# Swaps in an antibody Fv against a tail fiber assembly protein

The target, a tail fiber assembly protein: MYNEYEPHVLGEVCTVYFSKDNPSEYQVFPEPTDLENWYVYQTTDTRELNGKSYDPSTGGLVDTLVPRETIQALRSEAYKNEADHLYMDAQYDIRTGKKTEDEAYKPWLEKVAEIKSRFPFND

The starting Fv, numbered sequentially along each chain: VH: QVQLQESGPGLVKPSQTLSLTCSFSGFSLSDSGIGVGWIRQPSGKGLEWLAHIDGDDDKDYNPSLKSRLTISKDTSKNQVSLKITSVTAADTAVYFCARAMEYYYPLDSWGQGTLVTVSS VL: DIQMTQSTSSLSASVGDRVTITCRASQSISNDLNWYQQKPGKAVKLLIYWASYLQSGVPSRFSGSGSGTDYTLTISSLQQEDFATYFCQQYYSSSLTFGQGTKLEIK

This is the structural model for those sequences.
């Protein structure tokens, strides 16, 4: 049923099976018993598969797309866990005259930018 | 000092495209985490959020209106634009732009609004 | 969409009164709620963010409270300049929605 497959040898053709139900999922081994539910792709370097999905319209690979709403949810959780206190600090510093608006928001803006870079939207 | 000012056509005929511009000063849309949103208010009615754009050019639209809305920015001019296609009398409202904080979406500075009337 | 309901459309009060304005969400919004003040001919003003935090420049007679689905804005001693319409707004979802507004009128 399952056999451990030898690692890919660079330059040799490797057969890759992409799921028709989820073209970002693939396996190199074992060969699926229900091949009609899989796209068959061939490569000489399995490192090209990273972050890719099979595109049946071209027979090639495209970047895996994450739904925008999923990215937004990940960002929102990170903002609440990591950025909230910086925004509250900024409001306090502005209210008390300790900092200008530009100075006060800077740490919060930097954290928001870092979070966005961790969870980028797809093109 | 943050200031925003809306400008628009005043009067638009049904089926035309309504174009609005928000000109602002005291902040830049080059910063991640700051944006500009559009809100409208029909006479004697409540506020309806329309769209938002931030410094990363990320855009969000009111789902009920999304097919008719386009938001864009010109960072060098400190301007944000909103287009609404195929207008009807239901689009008659005062239109506001406001600075939005990406995370909290508090609209912490608003323009005074511009009236747009859709009439034959 | 999350529906925000302000069940009272109009309130009458006198200067010096304690006033509460309520806002109910159609689902729990985890304090992701702002309050705004609108006067005719003036820019809308943010009063309260994150359900209970006072925006800079807003007088301390304003306060916010609540949790889950039920939120309130309180004015502890009403002043002449506080006669306005007050809106709540949720941002728990990316589709922002406002309450219908509560107009506070002089008695």
């Amino acid at each position: 049923m399952y056999n451990e497959y030898e690692p890919h040898v660079l330059g040799e053709v490797c057969t890759v099976y992409f799921s028709k139900d989820n073209p970002s999922e693939y396996q190199v081994f074992p060969e699926p018993t229900d091949l009609e539910n899989w796209y068959v792709y061939q490569t000489t370097d399995t490192r090209e598969l990273n972050g890719k999905s099979y595109d049946p319209s071209t027979g090639g690979l495209v970047d895996t797309l994450v739904p925008r709403e999923t990215i937004q949810a990940l960002r929102s959780e990170a903002y609440k866990n990591e950025a909230d206190h910086l925004y509250m600090d900024a409001q306090y510093d502005i209210r008390t005259g300790k900092k200008t608006e530009d100075e006060a928001y800077k740490p919060w803006l930097e954290k928001v930018a870092e979070i966005k870079s961790r969870f980028p939207f797809n093109d | 000092q943050v200031q925003l000012q809306e400008s628009g056509p005043g009067l638009v005929k049904p089926s035309q495209t309504l174009s609005l511009t928000c000109s602002f000063s005291g902040f830049s849309l080059s910063d991640s985490g700051i944006g500009v949103g559009w809100i409208r208010q029909p006479s004697g009615k409540g506020l309806e959020w329309l769209a938002h754009i931030d410094g990363d050019d990320d855009k969000d639209y009111n789902p009920s209106l999304k097919s008719r809305l386009t938001i864009s920015k010109d960072t060098s001019k400190n301007q944000v634009s909103l287009k609404i296609t195929s207008v009807t009398a239901a689009d008659t409202a005062v239109y506001f732009c406001a600075r939005a904080m990406e995370y909290y979406y508090p609209l912490d500075s608003w323009g005074q609004g511009t009236l747009v009337t859709v009439s034959s | 969409d999350i529906q925000m309901t302000q069940s009272t459309s109009s309130l009458s009060a006198s200067v010096g009164d304690r006033v509460t304005i309520t806002c109910r969400a159609s689902q729990s919004i985890s304090n992701d709620l702002n309050w705004y003040q609108q006067k005719p001919g003036k820019a809308v003003k943010l009063l309260i963010y994150w359900a209970s935090y006072l925006q800079s420049g807003v007088p301390s007679r304003f306060s916010g409270s609540g949790s889950g689905t039920d939120y309130t804005l309180t004015i502890s001693s009403l002043q002449q300049e506080d006669f306005a319409t007050y809106f709540c707004q949720q941002y728990y979802s990316s589709s922002l929605t406002f309450g219908q507004g509560t107009k506070l009128e002089i008695k």

Every structure and every effect on binding described here came from computation, not experiment.

## VH R99T + VL D32Q + VL Y49Q

In the starting design, the first template, VH R99 and VL D32 formed salt bridges with target E101 and K80 respectively, while VL Y49 lay against target Y87 and Q91. Checked in silico, the swaps looked like a downgrade and were dropped. No reliable pose emerged, perhaps because two charge pairs and an aromatic contact went at once.

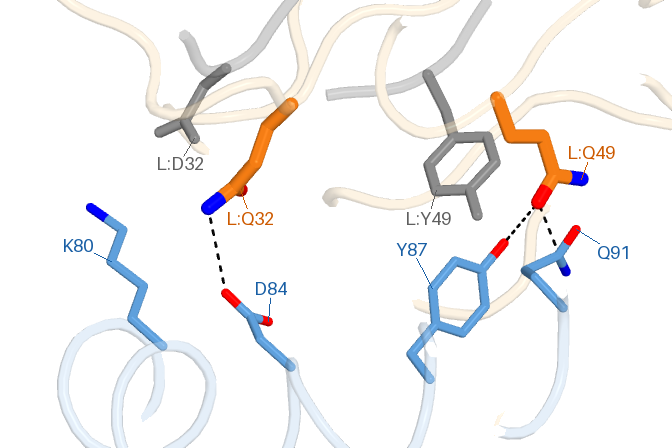
VL Y49Q and D32Q near target K80, Y87 and Q91, with old side chains gray, new ones orange and target residues blue. Here and below, any dashes link polar atoms that lie close in one sampled model; the text follows the consensus of the predictions, so the two can differ.

## VL L54F + VL S56A

Both original CDR-L2 residues met target R95, VL L54 through a backbone hydrogen bond and VL S56 by packing. As for predicted binding, it hardly changed, and the template stayed. VL F54 only grazed target Q91, but VL A56 made a backbone hydrogen bond there and touched target I94, possibly compensating.

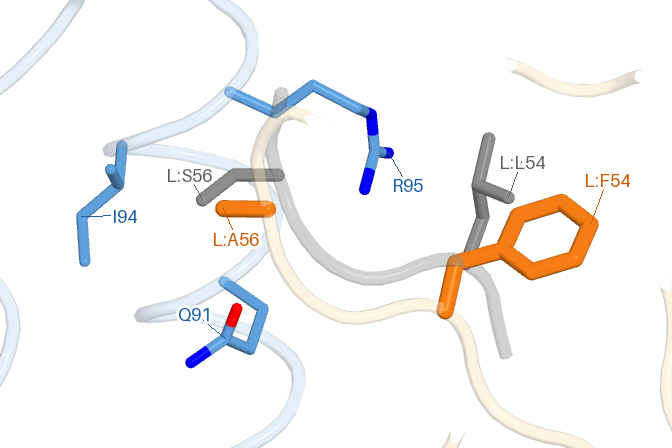
VL S56A and L54F beside target Q91, I94 and R95.

## VH D60E + VH Y103F + VH Y104V

VH D60 paired with target R68. In CDR-H3, VH Y103 touched target Y79 and W108 and hydrogen-bonded to D84, while VH Y104 met target Y87. Bearing these swaps, the Fv was predicted to bind about as strongly, so the template stood. VH E60 kept the salt bridge, VH F103 had no stable contact, and VH V104 found target Y79. Neither tyrosine seemed essential.

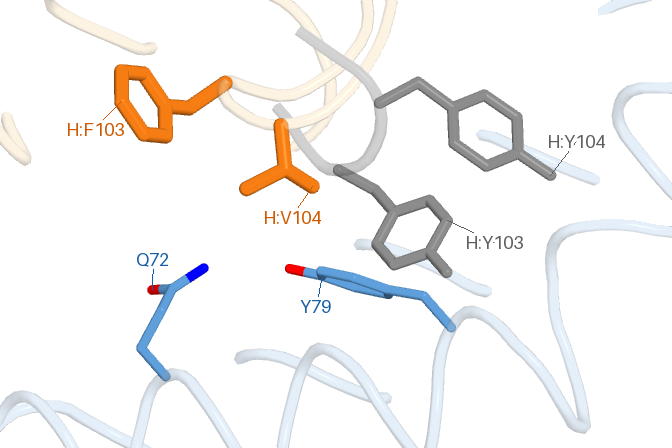
VH Y103F and Y104V near target Q72 and Y79, with the old binder superposed on the new pose.

## VH D58N + VL D32S + VL Q55H

VH D58 bridged to target R75 and rested on F121, VL D32 paired with target K80, and VL Q55 brushed target Q91 and R95. Against the template, this round came out worse in the calculation and was discarded. The Fv could not be placed with confidence; removing two acids that faced basic residues was a plausible cause.

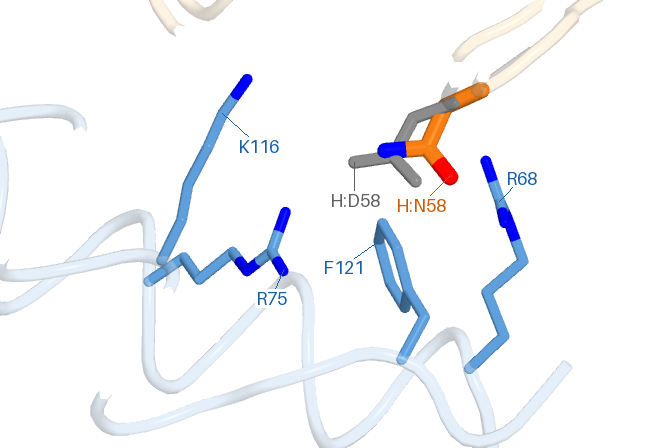
VH D58N among target R68, R75, K116 and F121.

## VH D60G + VH Y104M

These swaps replaced the acid facing target R68 and the ring against target Y87. The expected effect on affinity was negligible, and neither was kept. VH G60 lost contact and VH K59 lost its backbone bond to target R68. VH M104 still met target Y87, and new hydrogen bonds from VL S56 to target Q91 may have offset the losses.

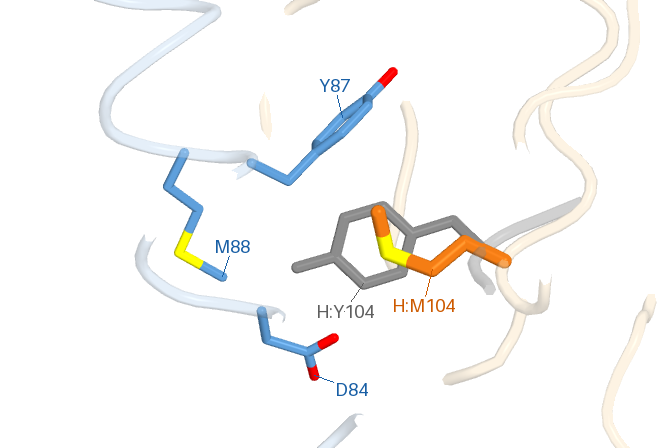
VH Y104M beside target D84, Y87 and M88.

## VH D60G + VH R99H

VH D60 and R99 held salt bridges to target R68 and E101 respectively. With these two swapped, predicted binding suffered, and the template remained. There was no trustworthy pose. Since VH D60G had been tolerated in the previous combination, suspicion fell on VH R99H: histidine is shorter than arginine and mostly uncharged.

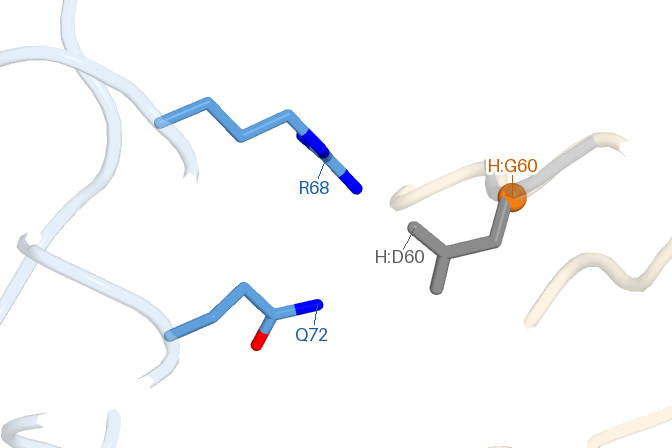
VH D60G near target R68 and Q72, with the variant superposed on the template's pose.

## VH G33L + VL D32F + VL S56P

VH G33, in CDR-H1, skimmed target W108, L109, V112 and K116. VL D32 paired with target K80, and VL S56 leaned on target R95. In silico, this looked like a step down and was set aside. Without a dependable pose, the cause stayed open: a crowded leucine, the lost charge or proline's backbone constraint.

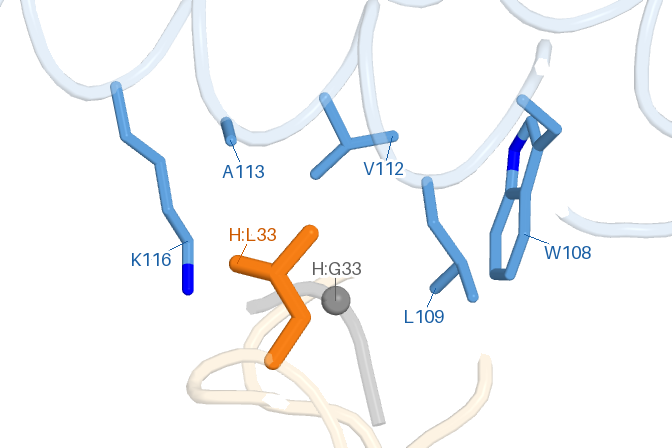
VH G33L facing target W108, L109, V112 and K116.

## VH S32G + VH D54T + VH P106A

VH S32 sat against target A113, VH D54 bridged to target K116, and VH P106 just reached target Y87. As to binding, the prediction barely moved, leaving the template in place. VH T54 only brushed target K116, and VH A106 had no lasting contact. However, that lysine gained a backbone hydrogen bond from VH G32 and a salt bridge from VH D58, which probably covered the loss.

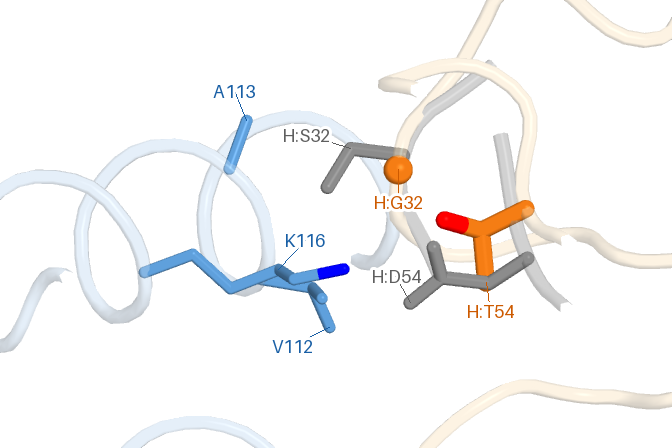
VH S32G and D54T beside target V112, A113 and K116.

## VH G33A + VH Y103L

VH G33 scarcely reached the target helix around L109, whereas VH Y103 engaged target Y79, D84 and W108. Carrying both swaps, the Fv was predicted to bind more strongly and became the template.

VH A33 nestled against target W108, L109 and V112, suggesting that a methyl group suited this hydrophobic patch. VH L103 held no steady contact, but VH E102 and Y104 now met target Y79, and VH Y105 hydrogen-bonded to target D84. Some packing elsewhere was lost, and neither swap could be credited alone.

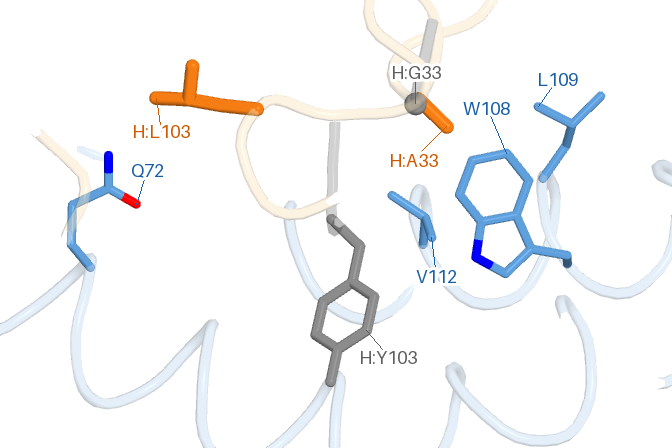
VH Y103L and G33A near target Q72, W108, L109 and V112, with the old binder superposed on the new pose.

## VH L29S + VH D31L + VH Y104Q

VH L29 had no stable target partner, VH D31 touched target L109, and VH Y104 lay on target Y79. Relative to the template, computed binding was better, and all three were carried forward.

VH S29 and its neighbor S28 hydrogen-bonded to target D102, as did VH Q104 to target Q72 and S76. These polar contacts may have outweighed lost packing, since VH L31 lacked a steady partner and VH A33 slipped off target W108 and L109.

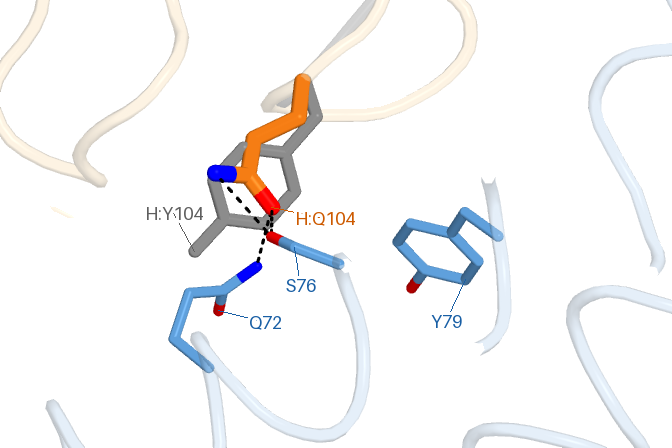
VH Y104Q beside target Q72, S76 and Y79.

## VH L103S + VH Q104F + VL Q55Y

VH L103 grazed target Q72, VH Q104 bonded to target Q72 and S76, and VL Q55 brushed target Q91. The predicted effect on affinity was beneficial, making this the template.

The pose shifted. VH S103 hydrogen-bonded to target D84 and W108, VH F104 packed against target D84, Y87 and M88, and VL Y55 met target Q91 with a backbone bond to R95. CDR-H1 gave up target D102 but regained contacts with L109, A113 and K116. A small polar residue beside an aromatic one may have seated CDR-H3 better, though the VL swap could also have contributed.

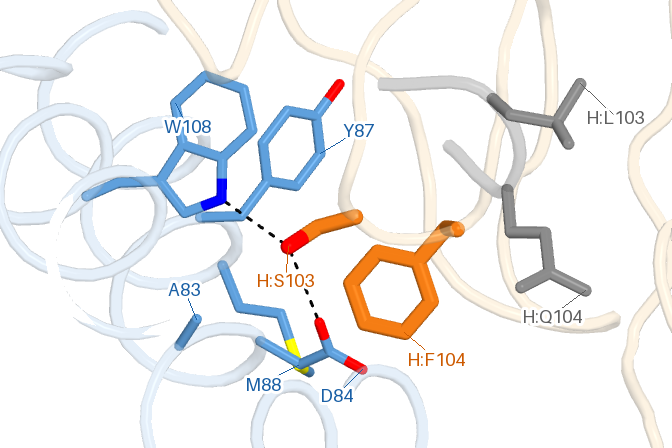
VH Q104F and L103S against target D84, Y87, M88 and W108, with the old binder superposed on the new pose.

## VH I34L + VH R99N + VL S56G

VH I34 rested on target W108 and L109, VH R99 paired with target E101, and VL S56 bonded to target Q91 while touching I94 and R95. Here modelled binding suffered badly, and the swaps were dropped. In a shifted pose, VH L34 and N99 lost contact, VL G56 only skimmed target R95, and neighboring CDR-H1 packing fell away. Losing the arginine was again a suspect, though never tested alone.

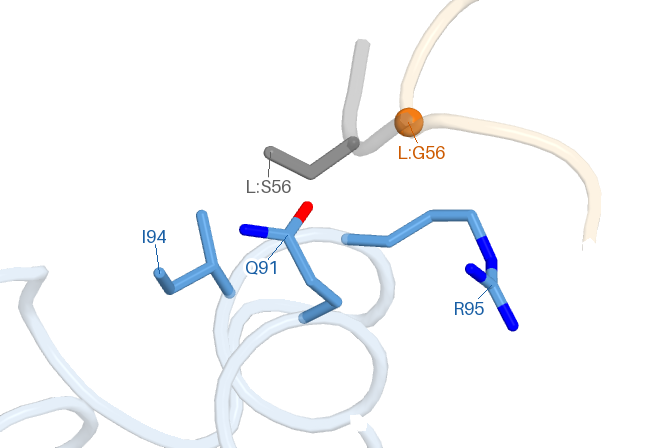
VL S56G near target Q91, I94 and R95.

## VH D56Q + VH D60W + VH E102M

VH D56 and E102 both bridged to target K116, the glutamate also engaging target Y79 and V112, while VH D60 paired with target R68. Checked computationally, this looked like a severe downgrade and was rejected. No convincing pose was found. Stripping three acids from opposite a basic surface was a likely cause, though tryptophan's bulk might also have mattered.

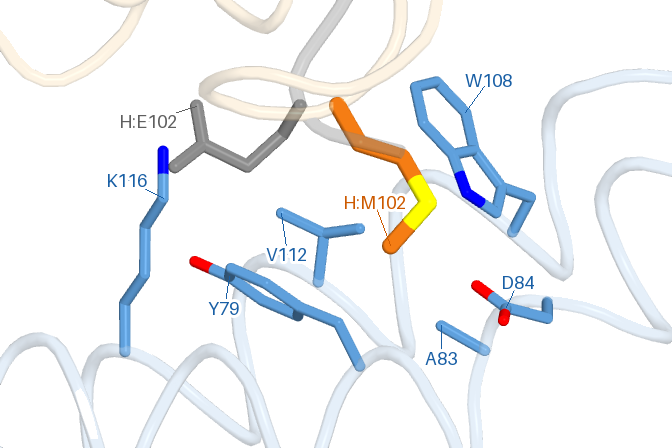
VH E102M among target Y79, W108, V112 and K116.

## VH I34Y + VL Y53F

VH I34 lay on target W108 and L109, and VL Y53 on target M88. This pair left predicted binding about the same and was not adopted. Both new rings kept those contacts, suggesting that hydrophobic surface mattered more than the VL hydroxyl. VH D58 switched from target R75 to R68, and VH L31 left target L109.

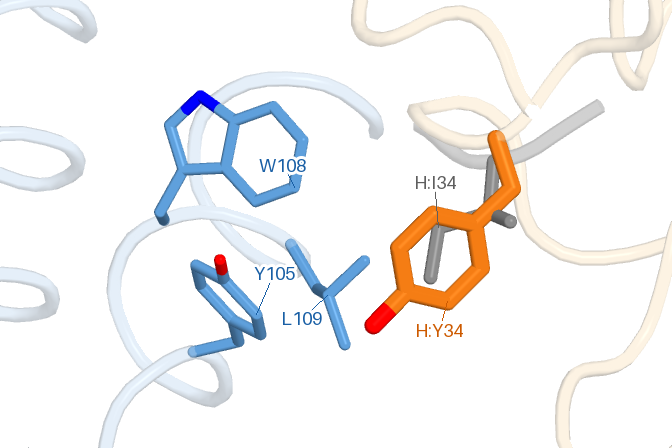
VH I34Y beside target Y105, W108 and L109.

## What this target wants from a binder

The best design came from round eleven: VH: QVQLQESGPGLVKPSQTLSLTCSFSGFSSSLSAIGVGWIRQPSGKGLEWLAHIDGDDDKDYNPSLKSRLTISKDTSKNQVSLKITSVTAADTAVYFCARAMESFYPLDSWGQGTLVTVSS VL: DIQMTQSTSSLSASVGDRVTITCRASQSISNDLNWYQQKPGKAVKLLIYWASYLYSGVPSRFSGSGSGTDYTLTISSLQQEDFATYFCQQYYSSSLTFGQGTKLEIK

It carried VH L29S + D31L + G33A + Y103S + Y104F and VL Q55Y. Its predicted binding was far better than the start's, with moderate confidence in the modelled interface.

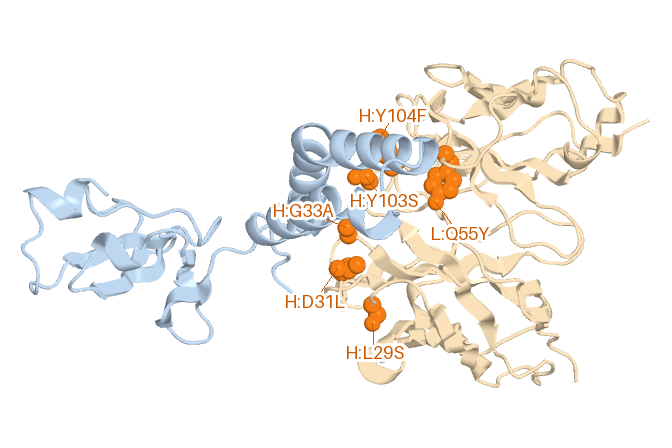
The final complex, with the target pale blue, the binder pale orange and side chains that differ from the start as orange spheres.

The predictions favored acids at VH 54, 56, 58, 60 and 102 facing target K116, R75 and R68, and arginine at VH 99 facing target E101. Along the target's Y105 to V112 stretch, they favored alanine at VH 33 and larger hydrophobic residues at VH 34 and 101. Small, polar VH S103 suited target D84 and W108. Aromatics at VH 104 and VL 49, 50, 53 and 55 covered target Y87, M88 and Q91, with VL S56 adding hydrogen bonds.

The predictions tolerated losing the acid at VH 54 or 60 in some combinations, but disfavored removing several acids together, and every combination that replaced VH R99 or VL D32 or put leucine at VH 33. Because all swaps came in groups, these single-position preferences remain inferences.